The target is a MarR family transcriptional regulator from an unclassified Roseobacter, with the sequence: MNQRDTNAISALCLHFADELGHAVAVFAPRNEPAQAIAYIGRAPSLSIRHLSGLLGLSHAATVRLVDRMCADGIAKRSPSKEDGRAVGLTLTTLGRVRYDEMLNAQSTVAQSMLSVLNKKDRAAFVQLAHKFLSSRTYSEDDATRGCRFCDVEACHSCPVRTDA

The starting design is a 76-residue minibinder: GIEEALEVLESYEEFYENSTRAEMRVLRRNVKRLAADGFSPEEIARHARRSLEAHASQMERAAERNARAVERLLRA

The two are predicted to dock like this:
């Protein structure tokens, strides 16, 4: 593979990531990362320790972020159903609205970027994307990070999660 | 050529219909959620406006992208 081909692949990936990032950022609160909304929204309940690991932040920084999200009405602390003494994070109604807007915005961008291909080429591109994604294994957290804006209801036989 | 350009226009039409339908479904669901949770009409309108404006911006960029792709195919 020559340098022209590697440049094209790299540029495509960066432009896709930028477009996706911009589309979801419209719905993120000013000082709150869209990723935090997504991680909390994907779980029935998420511990601050788990969120810290997903974000790559210290525990203290994560607590400060969570306090801000709660103050802004995006997230709330609740007793965990699995352990009534543990505290878990969930999205409020406003947080859920923001997350659903982000999911839809991501889906629209992905479809828009592929709409310049005819149906045959689009199907081939998606099939190749599945081959790439299934070429490695993912830890639970790596899968969560990569899929943070994916509609879980649509994700049957997900190539990132190979639970055969 | 013309045949491939027409195929791309079909893909654009499918995208446009699906995306607009999905946006309206999400918007209606979120309006109902906010109303059920006691948000004021002004607050709900602000969220709806943001959603509609974001969708319009995405559709404008998609149209520009598709127009360029079709133009290239017609010149080929």
């Amino acid at each position: 593979m020559n340098q022209r081909d590697t440049n094209a692949i790299s540029a495509l990936c960066l432009h896709f990531a930028d477009e996706l990032g911009h589309a979801v950022a419209v719905f993120a609160p000013r000082n709150e990362p869209a990723q935090a909304i997504a991680y909390i929204g994907r779980a029935p309940s998420l511990s601050i320790r788990h969120l810290s690991g997903l974000l790559g932040l210290s525990h203290a920084a994560t607590v400060r972020l969570v306090d801000r999200m709660c103050a802004d009405g995006i997230a709330k602390r609740s007793p965990s159903k699995e352990d009534g003494r543990a505290v878990g994070l969930t999205l409020t109604t406003l947080g859920r609205v923001r997350y659903d807007e982000m999911l839809n915005a991501q889906s629209t961008v992905a479809q828009s970027m592929l709409s310049v291909l005819n149906k045959k080429d689009r199907a081939a591109f998606v099939q190749l994307a599945h081959k790439f994604l299934s070429s490695r294994t993912y830890s639970e957290d790596d899968a969560t990070r990569g899929c943070r804006f994916c509609d879980v209801e649509a994700c049957h036989s997900c190539p990132v999660r190979t639970d055969a | 050529g013309i045949e491939e350009a027409l195929e791309v226009l079909e893909s654009y039409e499918e995208f446009y219909e699906n995306s607009t339908r999905a946006e309206m479904r999400v918007l209606r669901r979120n309006v109902k959620r906010l109303a059920a949770d006691g948000f004021s009409p002004e607050e709900i309108a602000r969220h709806a406006r943001r959603s509609l404006e974001a969708h319009a911006s995405q559709m404008e960029r998609a149209a520009e992208r598709n127009a360029r792709a079709v133009e290239r195919l017609l010149r080929a």

The site is largely helical. It comprises target residues Glu19 to Phe27 and a longer stretch from Thr93 to Arg122, which includes a short loop at Val116, Leu117 and Asn118. The binder meets this surface with two helices. All structures and binding outcomes here are computed, and none is measured.

The first round tests H47N in the binder's second helix, where His47 packs against target Leu94. The predicted effect is positive, and this variant becomes the parent sequence. Asn47 only grazes target Leu94, Arg98 and Glu101, so the contacts offer no clear explanation for the gain.

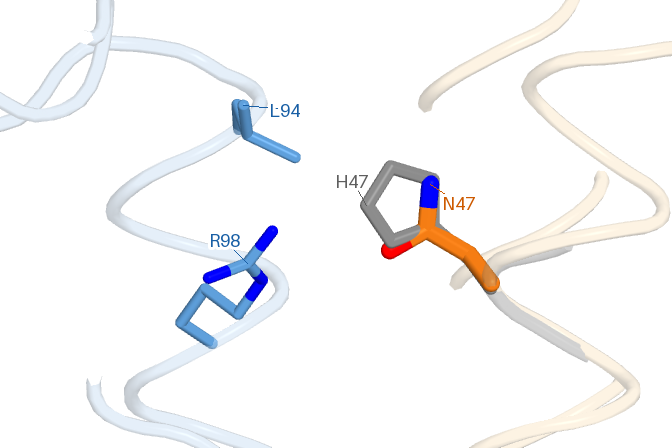
H47N beside target Leu94 and Arg98, with the old side chain in gray, the new one in orange and target residues in blue. Here and below, any dashes link polar atoms that lie close in one sampled model; the text follows the consensus of the predictions, so the two can differ.

R33L, in the first helix, replaces an arginine that lies against target Val97 and forms a salt bridge with Asp100. Predicted affinity is essentially unchanged, and the mutation is not kept. Leucine makes only marginal contact with target Thr93, which suggests that this salt bridge is dispensable.

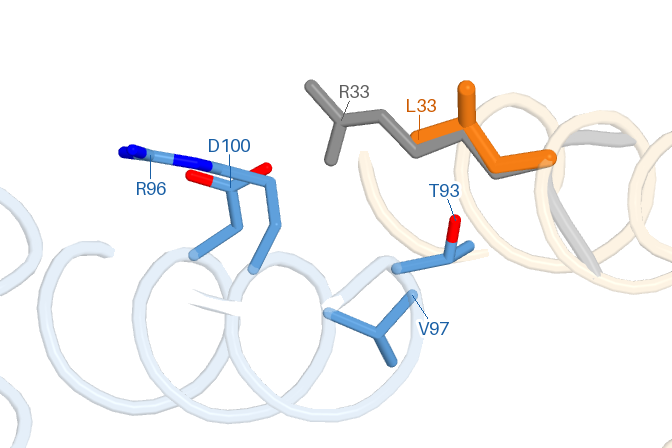
R33L with target Thr93, Arg96, Val97 and Asp100.

In V8A/N30Y, both original residues rest on target valines: binder Val8 on Val116, and binder Asn30 on Val97. The pair is predicted to destabilize the complex severely and is discarded. Ala8 loses the Val116 packing. Tyr30 reaches target Val97, Asp100 and Glu101 and hydrogen-bonds to Asp100, while binder Arg29 loses its salt bridge to that aspartate. Either mutation could be responsible.

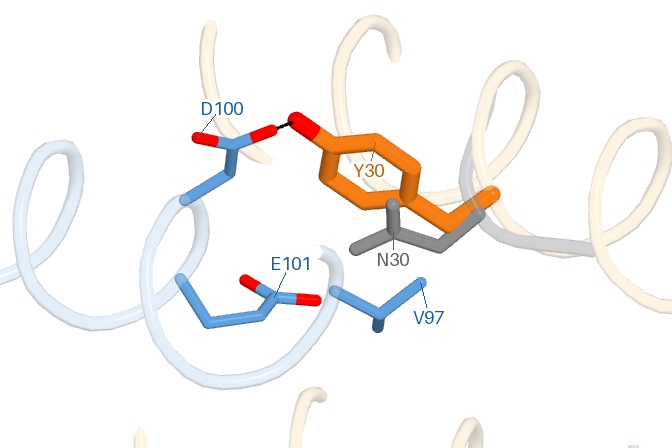
N30Y with target Val97, Asp100 and Glu101.

N47Q lengthens the asparagine that sits loosely near target Leu94, Arg98 and Glu101. By the model, the variant is about as likely to bind as the parent sequence, which stays. Glutamine packs on target Leu94 and hydrogen-bonds to Arg98, but these closer contacts bring no evident benefit.

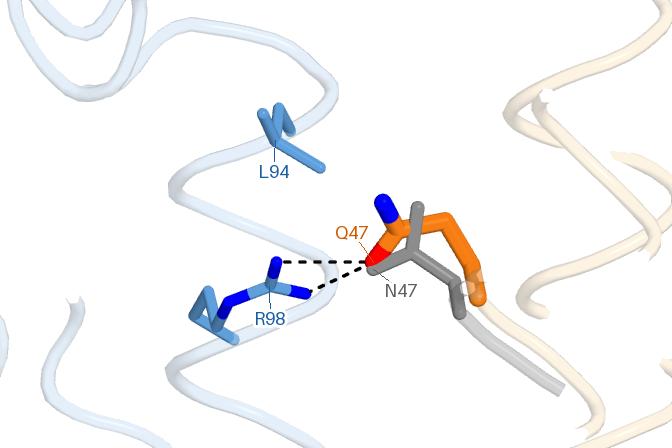
N47Q with target Leu94 and Arg98.

Q58A/N66S shortens two side chains of the second helix. Gln58 hydrogen-bonds to the backbone of target Ala105 and packs against Thr108, whereas Asn66 merely brushes target Ser115 and Val116. The combination is predicted to diminish binding and is dropped. Ser66 is as peripheral as its predecessor, but Ala58 cannot make the hydrogen bond and scarcely reaches Thr108. Losing the glutamine is the likelier cause, although it is not tested alone.

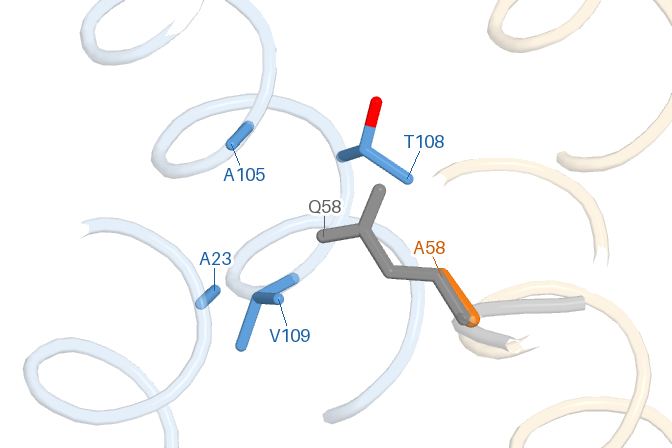
Q58A with target Ala23, Ala105, Thr108 and Val109.

F15H alters a first-helix phenylalanine lying across target Thr108, Gln111, Ser112 and Ser115. Predicted affinity decreases, so Phe15 stays. Histidine retains these contacts except for Thr108. Its smaller, more polar ring probably covers this stretch of helix less well.

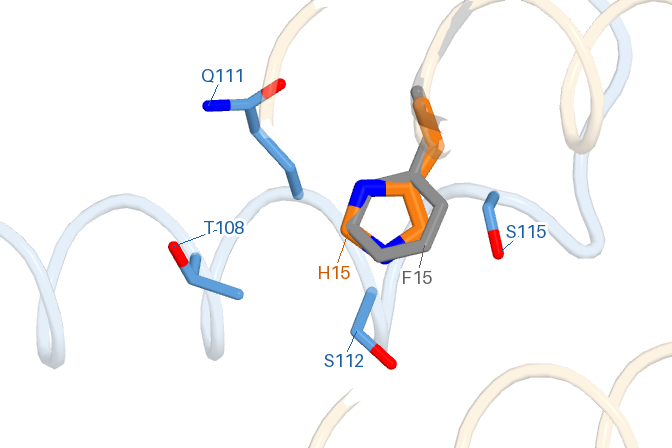
F15H with target Thr108, Gln111, Ser112 and Ser115.

V8N places a polar amide where the binder's valine packs on target Val116. The predicted effect is negative, and the valine is retained. Asn8 hardly touches target Ser115 and Val116, and neighboring binder Glu7 loses its hydrogen bond to target Asn118. Together with the earlier alanine variant, this suggests that the position needs enough nonpolar bulk to meet Val116.

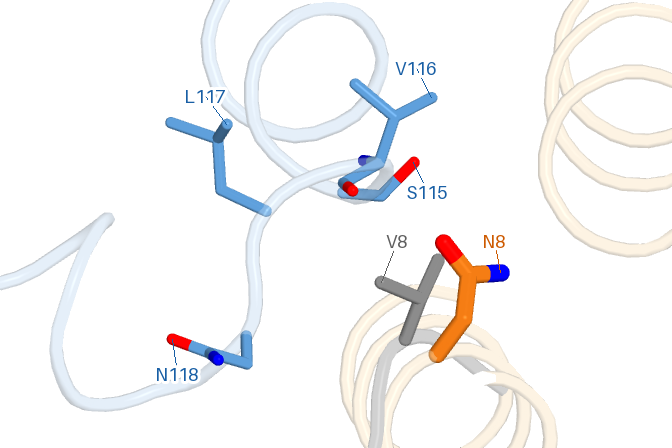
V8N with target Ser115, Val116, Leu117 and Asn118.

N30W puts a bulky indole in place of the asparagine resting on target Val97. The model rates this variant less likely to bind, and it is set aside. Tryptophan spreads over target Arg96, Val97 and Asp100 and hydrogen-bonds to the aspartate, but binder Arg33 loses its contacts with Val97 and Asp100. As with tyrosine, a large ring may crowd its neighbors, though R33L shows that losing the Arg33 contacts need not be costly in itself.

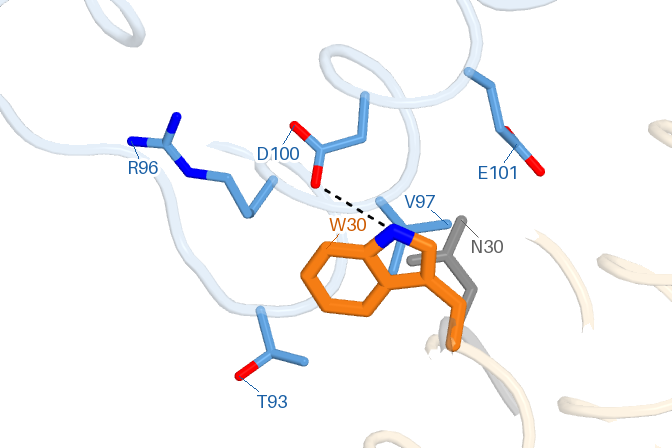
N30W with target Thr93, Arg96, Val97, Asp100 and Glu101.

E7R/F15L changes the binder glutamate that hydrogen-bonds to target Asn118 and the phenylalanine spanning target Thr108 to Ser115. Together they are predicted to destabilize the complex, and neither is adopted. Arg7 makes only glancing contact with Asn118, and Leu15, like histidine before it, falls short of Thr108. Hydrophobicity alone may therefore be insufficient at position 15, but the lost hydrogen bond could also account for the result.

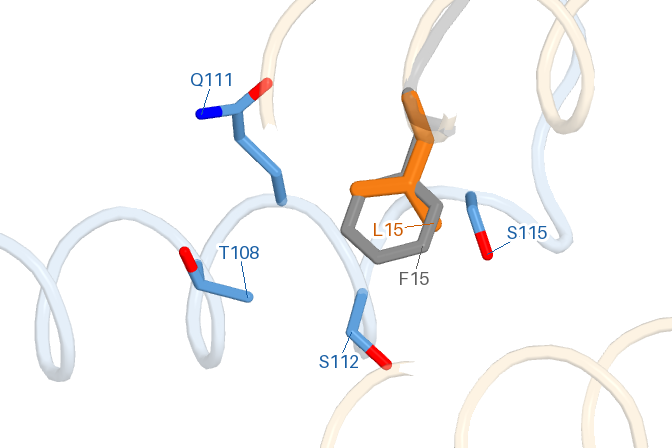
F15L with target Thr108, Gln111, Ser112 and Ser115.

S11Y/R65F introduces an aromatic ring into each helix. Binder Ser11 hydrogen-bonds to the backbone of target Leu117, while binder Arg65 hydrogen-bonds to target Ser112 and packs against Met113 and Val116. Predicted affinity decreases sharply, and the parent sequence stands. Tyr11 lies on target Leu117 and Asn118 without the backbone bond, binder Glu7 loses its bond to Asn118, and Phe65 is nearly out of contact. The rings appear to be poor substitutes for these polar interactions, though their separate costs are unknown.

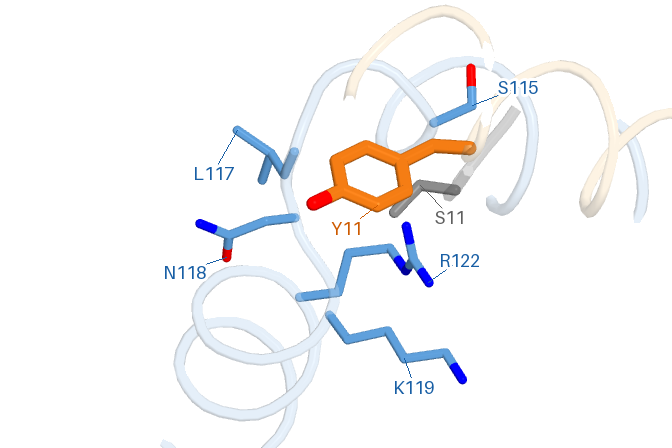
S11Y with target Ser115, Leu117, Asn118, Lys119 and Arg122.

N30E gives a negative charge to the binder position that contacts target Val97. This is predicted to diminish binding, so the asparagine remains. Glu30 keeps the Val97 contact but presses against target Glu101, which loses its salt bridge with binder Arg50. Charge repulsion is plausible here. More generally, every variant with a larger residue at position 30 has reached onto Asp100 or Glu101 and fared worse.

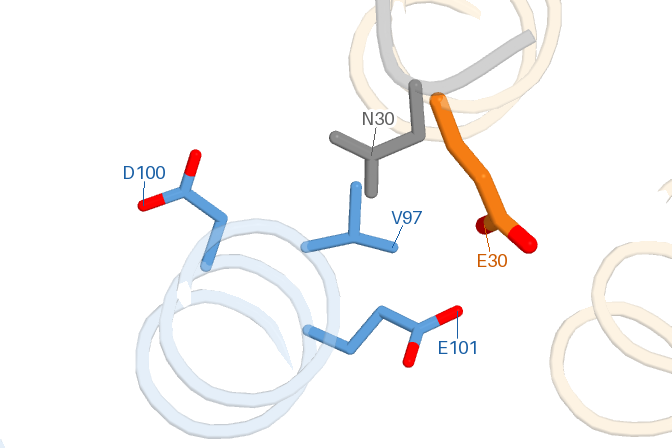
N30E with target Val97, Asp100 and Glu101.

E4Y/A54V involves binder Glu4, near the start of the first helix and without a steady target contact, and binder Ala54, which packs on target Phe27. The pair is predicted to boost binding and is carried into the new parent sequence. Tyr4 packs against target Asn118 and Asp121, hydrogen-bonding to the backbone of the former and to the aspartate. Val54 covers target Val26 as well as Phe27. Both replacing an acid near Asp121 and filling out a hydrophobic contact are reasonable sources of the gain, and this round cannot separate them.

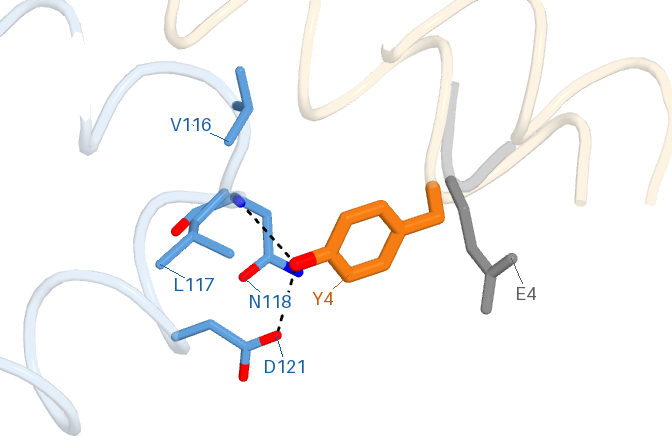
E4Y with target Val116, Leu117, Asn118 and Asp121.

V26I/A56R enlarges binder Val26, which lies against target Asn104, and binder Ala56, which has no stable target contact. The predicted effect is neutral, and the pair is not taken forward. Ile26 packs on Asn104 just as valine does, and Arg56 finds no steady partner, consistent with a largely unaltered interface.

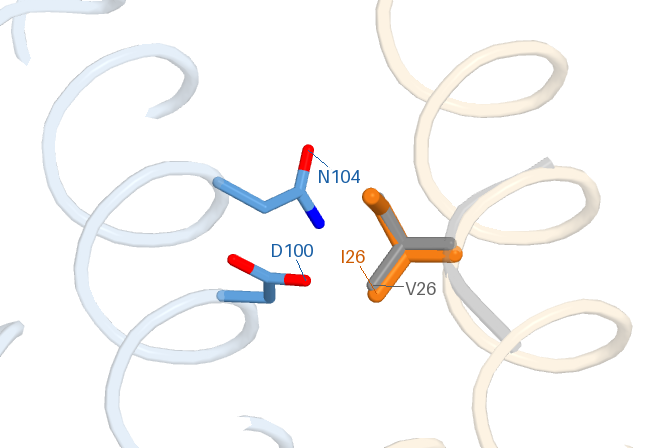
V26I with target Asp100 and Asn104.

R50I/A62T lies in the second helix. In the parent sequence, Arg50 hydrogen-bonds to the backbone of target Val26 but sits near the like-charged Arg98, and Ala62 skims target Ser112. Predicted affinity holds about level, leaving the parent sequence in place. Ile50 packs on target Phe27, and Thr62 packs against and hydrogen-bonds to Ser112. These gains may be offset by the lost backbone bond and by the loss of a bond between binder Asn47 and target Glu101.

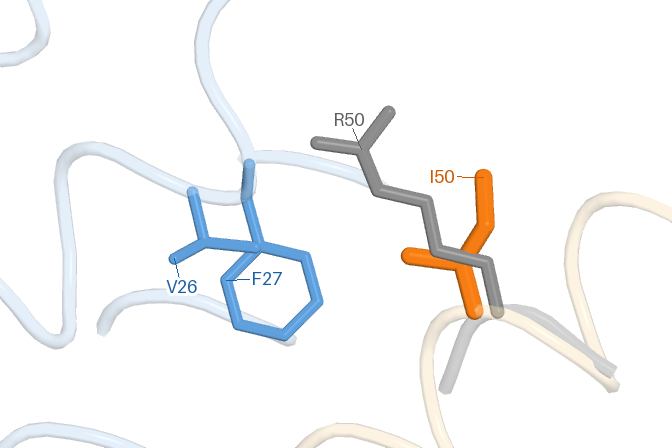
R50I with target Val26 and Phe27.

S19A/N47S trims binder Ser19, at the fringe of target Thr108 and Gln111, and binder Asn47, which by now hydrogen-bonds to target Arg98 and Glu101. The change is predicted neither to stabilize nor to destabilize the complex appreciably, and it is not retained. Ala19 remains peripheral, and Ser47 gives up the hydrogen bonds, implying that they contribute little.

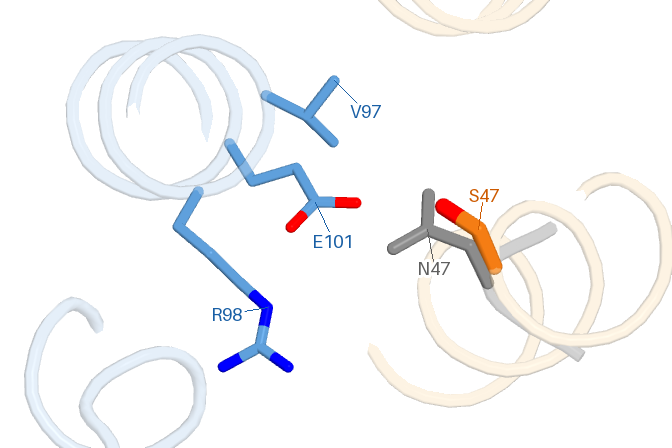
N47S with target Val97, Arg98 and Glu101.

E23K/A62K installs lysines at binder Glu23, which hydrogen-bonds to target Asn104, and at binder Ala62, beside target Ser112. The predicted effect is negative, and both are rejected. Lys23 forms a salt bridge with target Glu101, and Lys62 with target Glu19. However, the Asn104 bond disappears, as do the hydrogen bonds of binder Asn47 and Gln58. The new charge pairs seem not to repay this disruption, and neither lysine can be singled out.

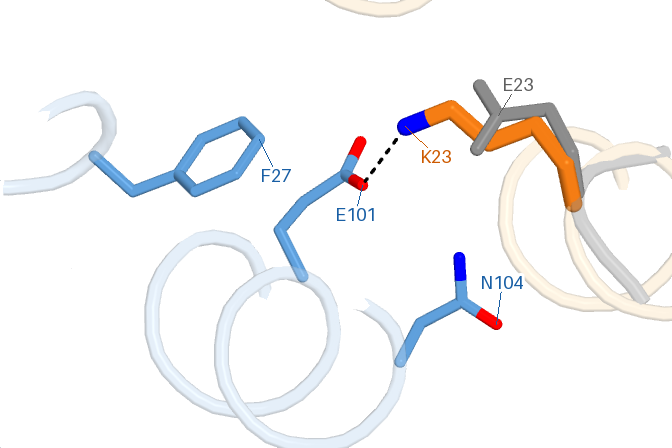
E23K with target Phe27, Glu101 and Asn104.

A69V adds bulk to a second-helix alanine that packs on target Val116. By the model, binding is neither more nor less likely, and Ala69 is kept. Valine meets the same target residue, so alanine is probably sufficient here.

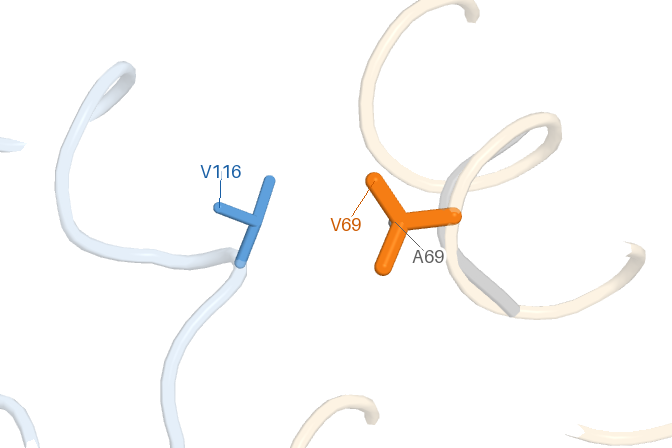
A69V with target Val116.

The best design overall carries E4Y/H47N/A54V. It has a confidently modelled interface and is predicted to bind far better than the starting design: GIEYALEVLESYEEFYENSTRAEMRVLRRNVKRLAADGFSPEEIARNARRSLEVHASQMERAAERNARAVERLLRA

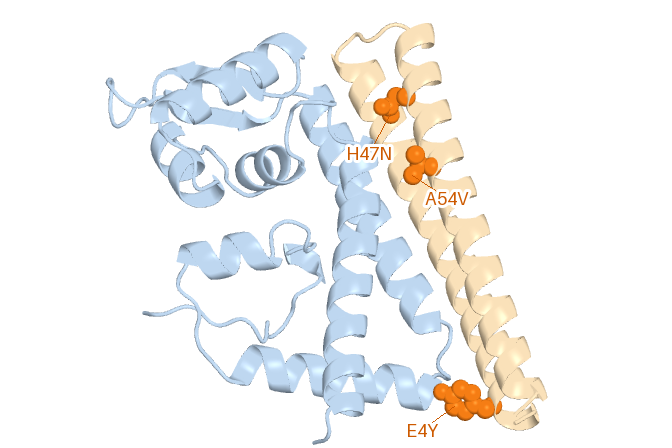
The final complex, with the target in pale blue, the binder in pale orange and the side chains that differ from the start as orange spheres.

Against this target, the predictions favor nonpolar coverage framed by well-placed polar groups. Binder position 15 prefers phenylalanine across target Thr108 to Ser115, and position 8 a hydrophobic residue such as valine against target Val116. Tyrosine at position 4, reaching target Asn118 and Asp121, and valine at position 54, over target Val26 and Phe27, are favored as a pair. Binder Glu7, Ser11, Glu23, Gln58 and Arg65 supply hydrogen bonds that appear worth preserving, although each is changed only alongside another mutation.

Position 30 is best left as a compact, neutral asparagine, and position 47 does better with asparagine than histidine while tolerating glutamine or serine. Binder positions 19, 26, 33, 50, 56 and 69 accept the substitutions tried, as position 62 accepts threonine. The predictions argue against large or acidic residues at position 30, smaller or polar ones at positions 8 and 15, and new rings or lysines that displace existing hydrogen bonds.